# Mutating a minibinder against a Micromonosporaceae response regulator

The target is a response regulator transcription factor from Micromonosporaceae, possibly a single domain of it: MLTALQHEIVRMLARGASDRHIAHRLGLGLRTVQRHVSTIMQLLRVQSRFEAGVAVTRAGLLEELDAGARRSTDPTPDRPGGSGATT

The starting binder is an 88-residue miniprotein: SGELSKYFFGFFKLVKKDPDFLEKALRHSEILEELRKTPDDPEKQKELNKEKSEIRKWMAKKYGMKLEKKPDGNVDIVFINYKHPLLQ

Structure prediction before any mutation:
């Protein structure tokens, strides 16, 4: 499973960030980021760069979508037009 | 540094700028998973492989991507030109 740091790296990769940009933004060495990216690819168990890109996208997008969707996951249709149909 | 970072830059640029590319890329990976899960359903296999091929053709036509067969037998979908105007 990905660590919290690796999830952040995946999120930034999904936005098109380079390893250098990620290193700068996270306050890490460039080599440290590159090692994490390599480890992430191994953990994703993909057999091509295209499928790696998809896996990274799904991990990054699901994290962002999950946060947003969680706030709106319970749309209760409370009002049937204000007509007090509950009585 | 290397080749993966450059590939990802192009890949994720398309993900951000083209919602259809995003949806087709996600669907392509889902199809691969479904193919693995349904070995005993030849009609499903046929439909999934057809859809997979259509996605690959769409990407080739719209973005000039091509299939690259690797020495280990796995197939990748790669960019022909990373500086292509369509990637801008």
């Amino acid at each position: 499973m990905l660590t919290a740091l690796q999830h952040e790296i995946v999120r930034m990769l999904a936005r098109g960030a380079s390893d250098r940009h990620i290193a700068h933004r996270l306050g890490l060495g460039l080599r440290t980021v590159q090692r994490h990216v390599s480890t992430i690819m191994q953990l994703l168990r993909v057999q091509s760069r295209f499928e790696a890109g998809v896996a990274v996208t799904r991990a990054g997008l699901l994290e962002e979508l999950d946060a947003g969707a969680r706030r709106s996951t319970d749309p209760t249709p409370d009002r049937p037009g204000g007509s007090g149909a509950t009585t | 540094s290397g080749e993966l970072s450059k590939y990802f830059f192009g890949f994720f640029k398309l993900v951000k700028k083209d919602p259809d590319f995003l949806e087709k890329a996600l669907r392509h990976s889902e199809i691969l998973e479904e193919l693995r899960k349904t070995p005993d359903d030849p009609e499903k296999q046929k439909e999934l492989n057809k859809e997979k091929s259509e996605i690959r053709k769409w990407m080739a036509k719209k973005y000039g991507m091509k299939l690259e067969k690797k020495p280990d037998g796995n197939v990748d979908i790669v960019f022909i030109n990373y500086k292509h105007p369509l990637l801008q």

The site centers on the target helix running from R49 to R58, with target L13, A14 and G16 alongside. The binder approaches through its first two helices and a pair of strands. All structures and outcomes here are model predictions, plausible but never measured. Each variant is built on the current lead, the best design so far, and compared with it.

## Helix 2 and the adjoining contacts

The first mutation is S29Q. Binder S29 hydrogen-bonds to target E51 and rests against V54. Basically, S29Q pushes predicted binding upward, and it becomes the current lead. Q29 keeps target V54 and reaches R58, though the hydrogen bond is absent in this model. A longer, neutral polar side chain probably suits a nonpolar spot flanked by opposite charges.

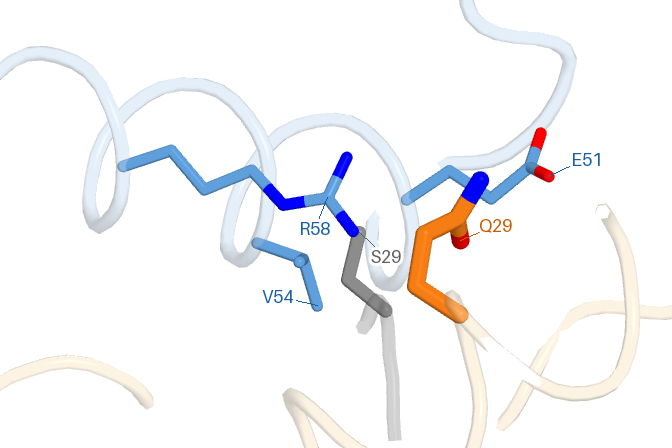
S29Q beside target E51, V54 and R58, with the old side chain gray, the new one orange and target residues blue. Throughout, dashed lines are the polar contacts of just the one model drawn; the text follows the consensus of the predictions, so the two can differ.

Next comes S1A+F12L+E30D. Binder S1 hydrogen-bonds to target D19, F12 covers A14, G53 and V56, and E30 grazes R58. This is likely a far poorer binder than the current lead. D30 gains a salt bridge to target R58, but A1 loses its hydrogen bond and L12 leaves G53 while picking up L13 and T57. Losing the ring may matter, although the mutations cannot be separated.

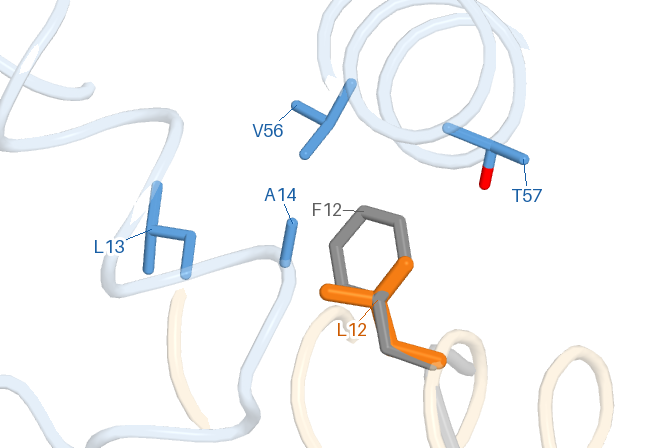
F12L near target L13, A14, V56 and T57, with the old binder laid onto the new pose.

Q29F replaces the binder glutamine lying against target V54 and R58. The variant loses a great deal of predicted affinity. F29 touches the same residues, so contacts alone explain little. A rigid ring may fit poorly between the target's charges.

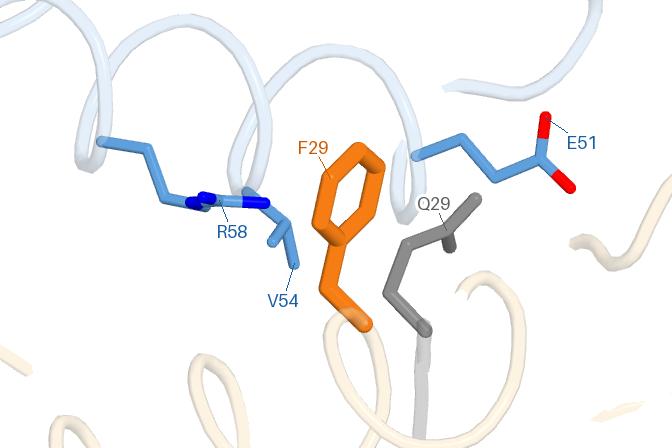
Q29F with target E51, V54 and R58.

In H28I+K70D, binder H28 leans on target F50 and K70 hydrogen-bonds to the backbone of Q47. Swap in both and the binder is predicted to end up much weaker. The model finds no reliable placement. Aspartate cannot donate lysine's hydrogen bond and isoleucine lacks histidine's flat ring, so either could contribute.

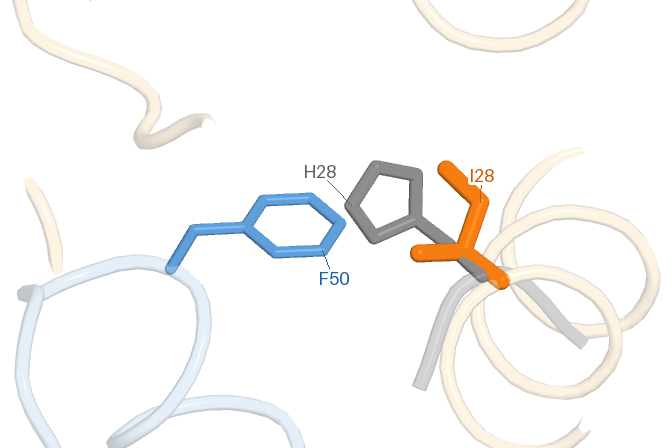
H28I by target F50, with the variant laid onto the earlier design's pose.

## Helix 1 and the surface around target F50

Y7F removes the hydroxyl from a binder ring lying against target R49 and F50. The mutation pushes predicted binding upward and joins the current lead. F7 keeps both neighbors, while binder A25 and M65 settle against target F50 and binder R36 pairs with E51. A purely nonpolar ring probably lets this hydrophobic cluster close more snugly.

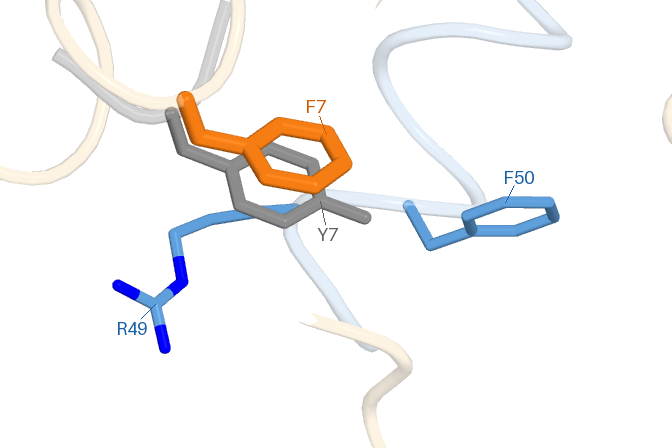
Y7F against target R49 and F50.

F12Q+A25S+K70N changes binder residues that respectively cover target A14, G53, V56 and L62, touch F50, and hydrogen-bond to Q47. The result is likely a far poorer binder than the current lead. Q12 retains only target A14, and S25 and N70 merely brush the surface. Contact thins at every mutated position, so none takes sole blame.

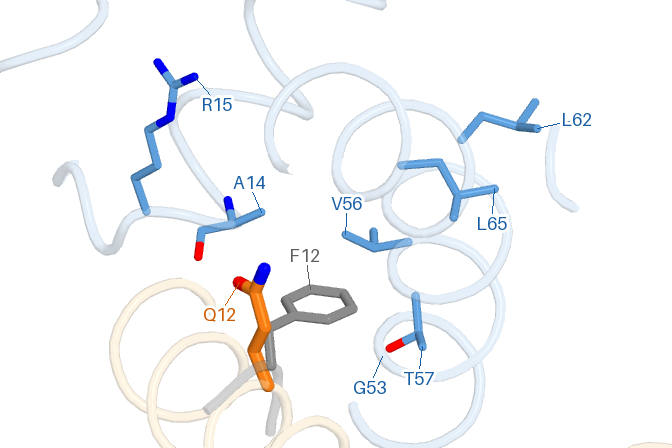
F12Q among target A14, R15, G53, V56, T57, L62 and L65.

F8L alters the binder ring nestled among target L13, A14, A52, G53 and V56. The F8L variant loses predicted affinity. L8 holds only target A52, and binder L26 parts from R58. Leucine is hydrophobic but apparently too small for the hollow over the target's alanines and glycine.

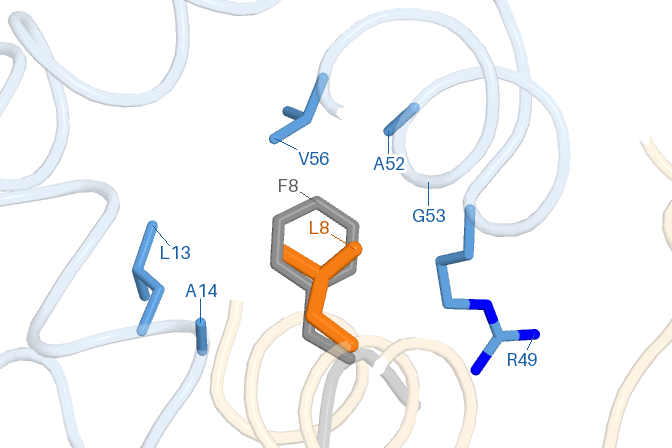
F8L among target L13, A14, R49, A52, G53 and V56.

K16I replaces a binder lysine resting on target L65. With it, the binder is expected to end up much weaker. I16 touches target R15 instead, and binder Q29 takes over from L26 at R58. The long, charged lysine may suit this edge better, with acidic target E64 nearby.

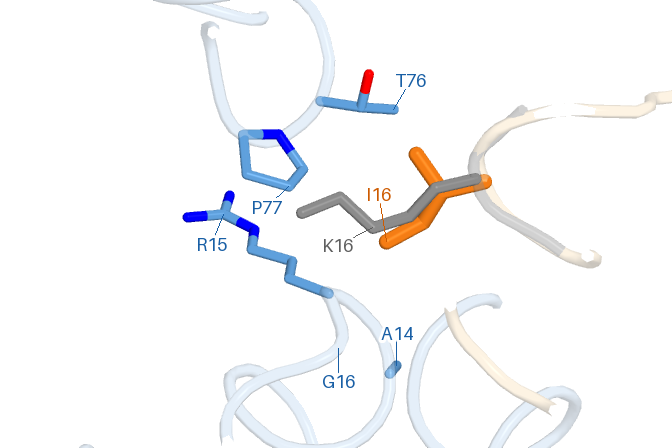
K16I with target A14, R15, G16, T76 and P77, the old binder laid onto the new pose.

In A25E+Q29I+N74Q, binder A25 touches target F50, Q29 contacts E51 and V54, and N74 touches Q47, the last two also making hydrogen bonds. Basically, the set pushes predicted binding sharply downward. No dependable complex emerges. A charge beside target F50 and the loss of a polar partner for E51 are both plausible costs.

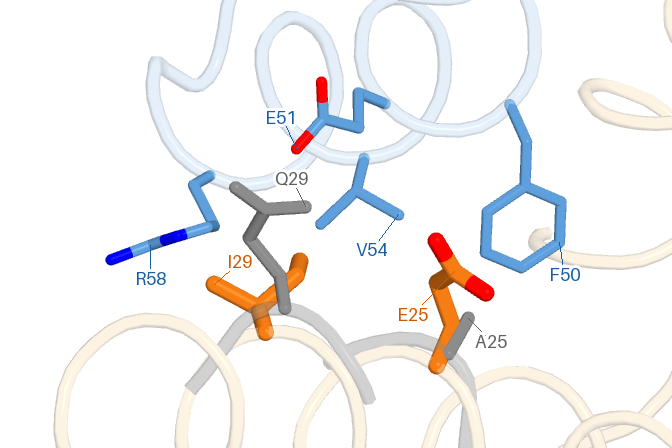
Q29I and A25E near target F50, E51, V54 and R58, with the variant laid onto the earlier design's pose.

A25M+V78A enlarges the binder alanine on target F50 and trims a valine that skims R49. This too is likely a far poorer binder than the current lead. M25 reaches target F50, V54 and T57, and the binder's strand gains backbone hydrogen bonds. However, binder Q29 and L32 stop resting against target E51, and binder E68 loses its salt bridge to R49. Methionine may wedge helix 2 aside, though V78A could contribute.

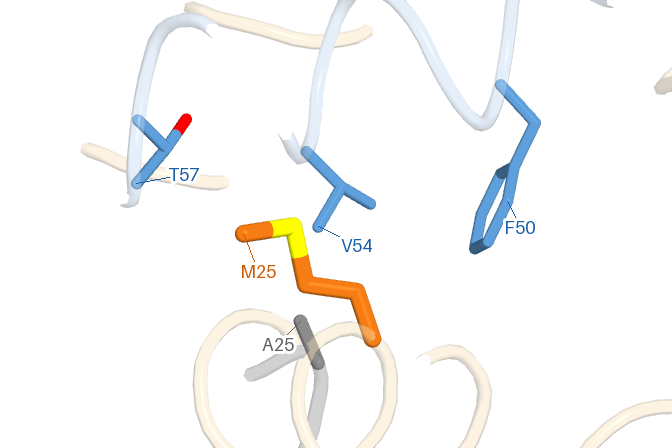
A25M with target F50, V54 and T57.

## Around target R49 and the G16 loop

L4M+V75W+D76Y changes binder L4, on target M41 and R49, and V75, at the fringe of S48. It also replaces binder D76, which salt-bridges target R49 and hydrogen-bonds to the backbone of R49 and F50. The variant loses much of its predicted affinity. Its position on the target is uncertain. Tyrosine cannot reproduce aspartate's compact charged grip, a likely but unisolated cause.

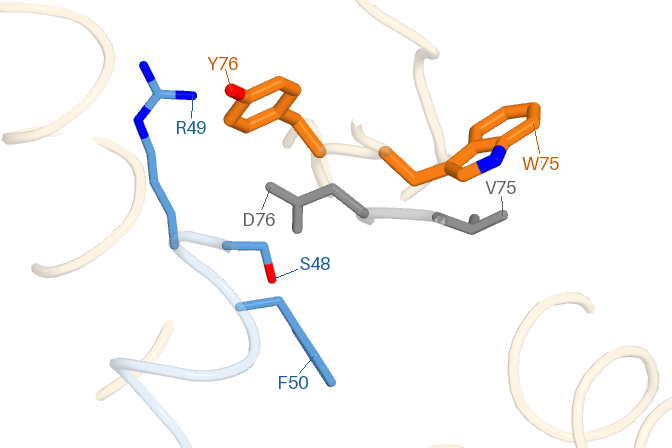
D76Y and V75W by target S48, R49 and F50.

In S5G+F9K+G10N, binder S5 touches target L13 and G16 and hydrogen-bonds to the A17 backbone, F9 lies on R15 and G16, and G10 has no lasting contact. Swap these in and the binder is predicted to end up stronger, so all are carried forward. G5 only skims the loop, K9 keeps the phenylalanine's partners, and N10 stays clear. The contacts do not explain the gain.

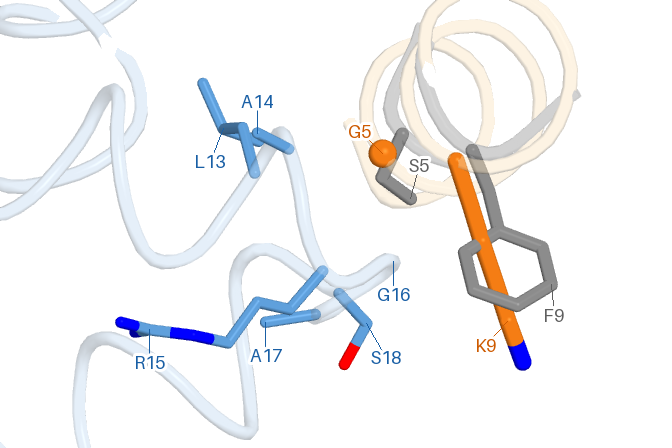
S5G and F9K along target L13, A14, R15, G16, A17 and S18.

G2F+F7N changes a binder glycine grazing target S18 and D19, and the ring on R49 and F50. Basically, the pair pushes predicted binding far downward. F2 makes little contact, while N7 loses target F50 and scarcely reaches R49. Opening the hydrophobic cluster is the likelier cost.

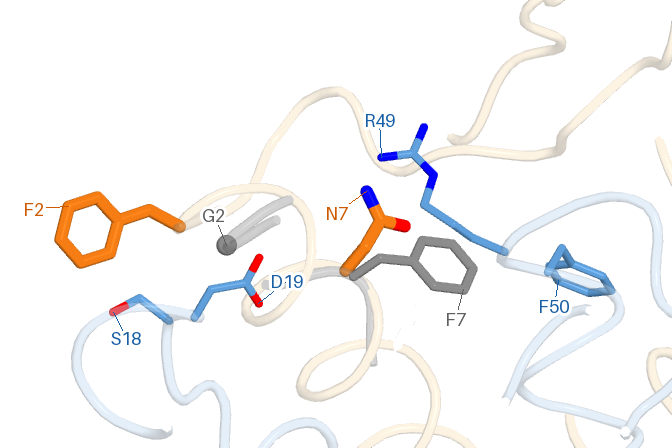
F7N and G2F with target S18, D19, R49 and F50.

## The rim around target E51, R58 and E64

L32V shortens a binder leucine resting on target E51. It is likely on par with the current lead, which stays unchanged. V32 hardly reaches target E51, suggesting that this contact contributes little.

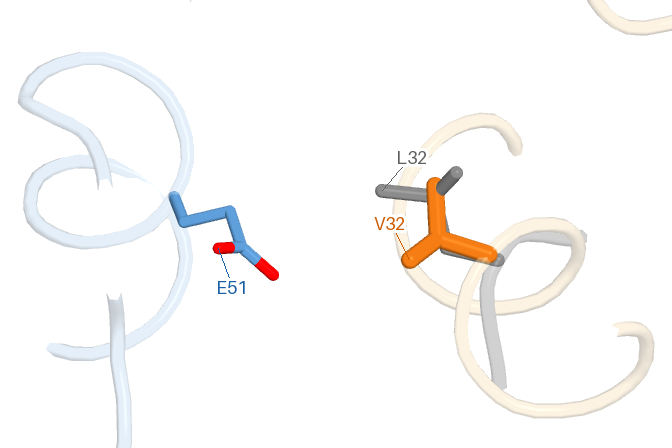
L32V beside target E51.

In E30H+V78R, binder E30 has no persistent target contact and V78 brushes target R49. The variant loses predicted affinity. H30 remains unengaged, while R78 puts a positive charge near target R49 and binder N74 loses its packing on Q47. Repulsion is a reasonable suspect.

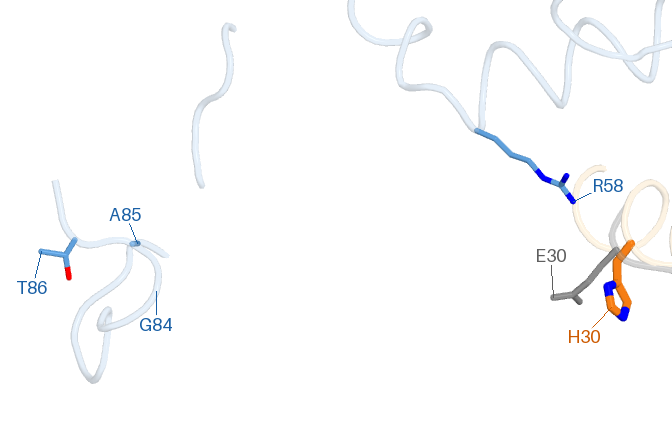
E30H with target R58, G84, A85 and T86.

K6Y+F12L+E33W changes binder K6, which grazes target G16, F12, which spans A14, G53, V56, L62 and L65, and E33, which salt-bridges R58. With these, the binder is expected to end up much weaker. Y6 finds no steady partner, L12 keeps only target A14, and W33 leans on R58 without a countercharge. Lost packing and lost charge pairing probably both count.

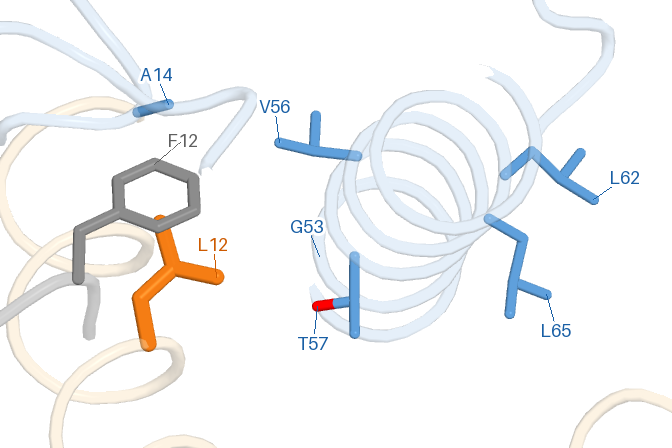
F12L among target A14, G53, V56, T57, L62 and L65.

In R36H+I80S, binder R36 salt-bridges target E51 and I80 has no regular contact. Basically, the pair pushes predicted binding upward and enters the current lead. Neither new residue holds the target, but binder H28 regains target F50. Helix 2 may seat better, though the cause is unclear. The salt bridge appears dispensable.

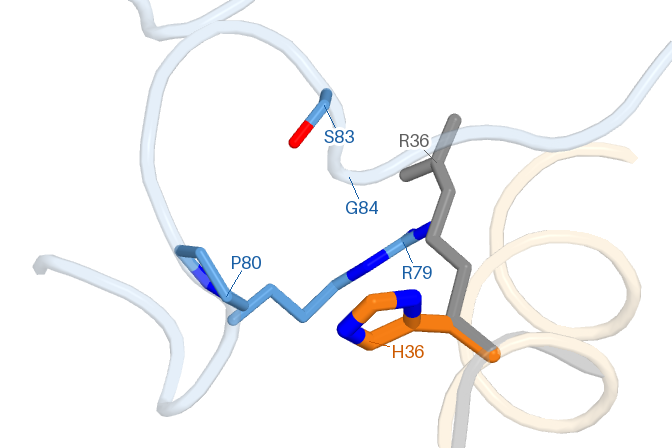
R36H with target R79, P80, S83 and G84, the old binder laid onto the new pose.

F7V+K16V+V75L changes binder F7 on target R49 and F50, K16 in a salt bridge with E64, and V75 against T87. This is likely a far poorer binder than the current lead. The model cannot place it with confidence. Removing the ring and the lysine echoes earlier setbacks at those positions, without showing which matters more.

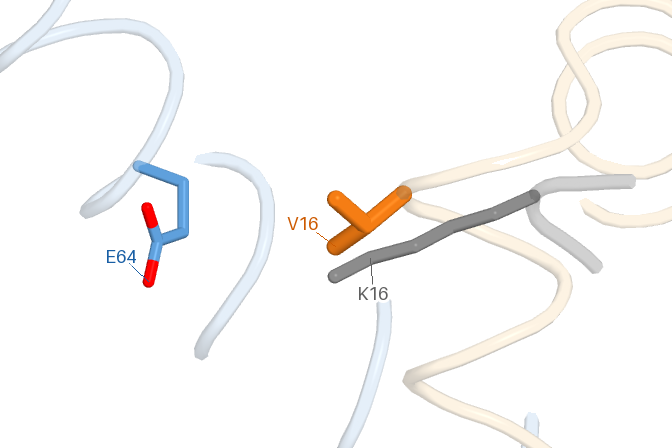
K16V beside target E64.

In Q29R+L32V, binder Q29 lies on target E51 and V54, and L32 on E51. The variant loses predicted affinity. R29 salt-bridges target E51 but also approaches positively charged R58, while V32 disengages and binder A25 leaves F50. Since L32V alone is neutral in an earlier lead, arginine is the likelier cause.

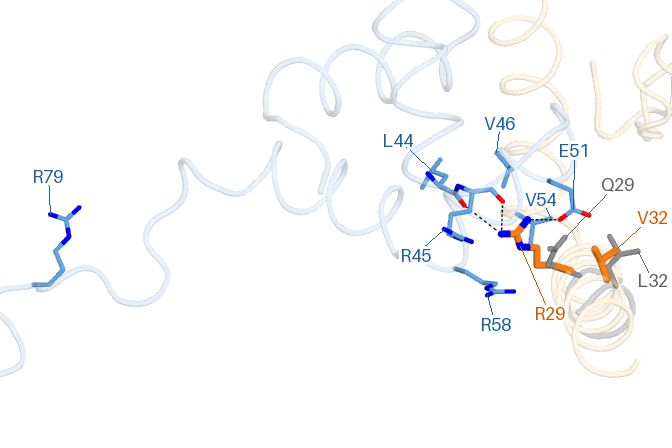
Q29R and L32V with target L44, R45, V46, E51, V54, R58 and R79.

## What the target asks of a binder

The best design carries S5G+Y7F+F9K+G10N+S29Q+R36H+I80S and is predicted to bind far better than the start, with a confidently modelled interface: SGELGKFFKNFFKLVKKDPDFLEKALRHQEILEELHKTPDDPEKQKELNKEKSEIRKWMAKKYGMKLEKKPDGNVDIVFSNYKHPLLQ

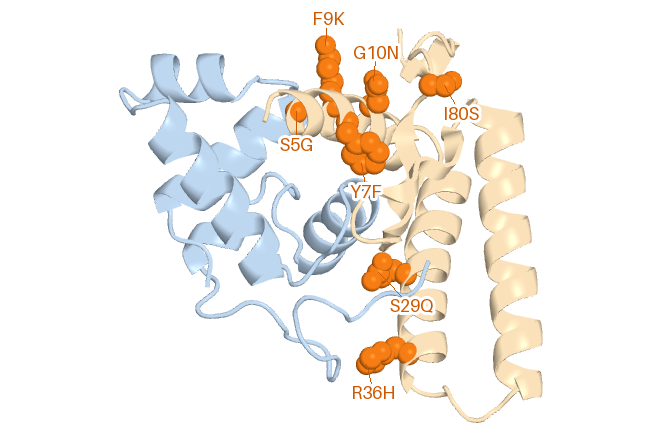
The final complex, target pale blue and binder pale orange, with side chains that differ from the start as orange spheres.

The predictions favor an aromatic face on helix 1. Binder F7 covers target R49 and F50, while F8, F12 and the never-mutated F11 surround target G53. Phenylalanine beats tyrosine at position 7 and leucine at position 8. Every variant with a smaller residue at 7 or 12 fares badly, though always alongside other mutations. Binder A25, H28, M59, M65 and I77 help enclose target F50, with alanine the safest choice at 25.

Around this core, the models favor complementary polar groups. Binder E3, E68 and D76 pair with target R49, binder E33 with target R58, and binder K16 with target E64, while binder K70 hydrogen-bonds to the target's Q47 backbone. Binder position 29 does best with neutral, flexible glutamine, and position 32 tolerates shortening.

The predictions argue against shrinking the core rings, adding bulk at binder 25 or a ring at 29, making 16 hydrophobic, and placing positive charge beside target R49 or R58. An added salt bridge does not by itself promise better predicted binding.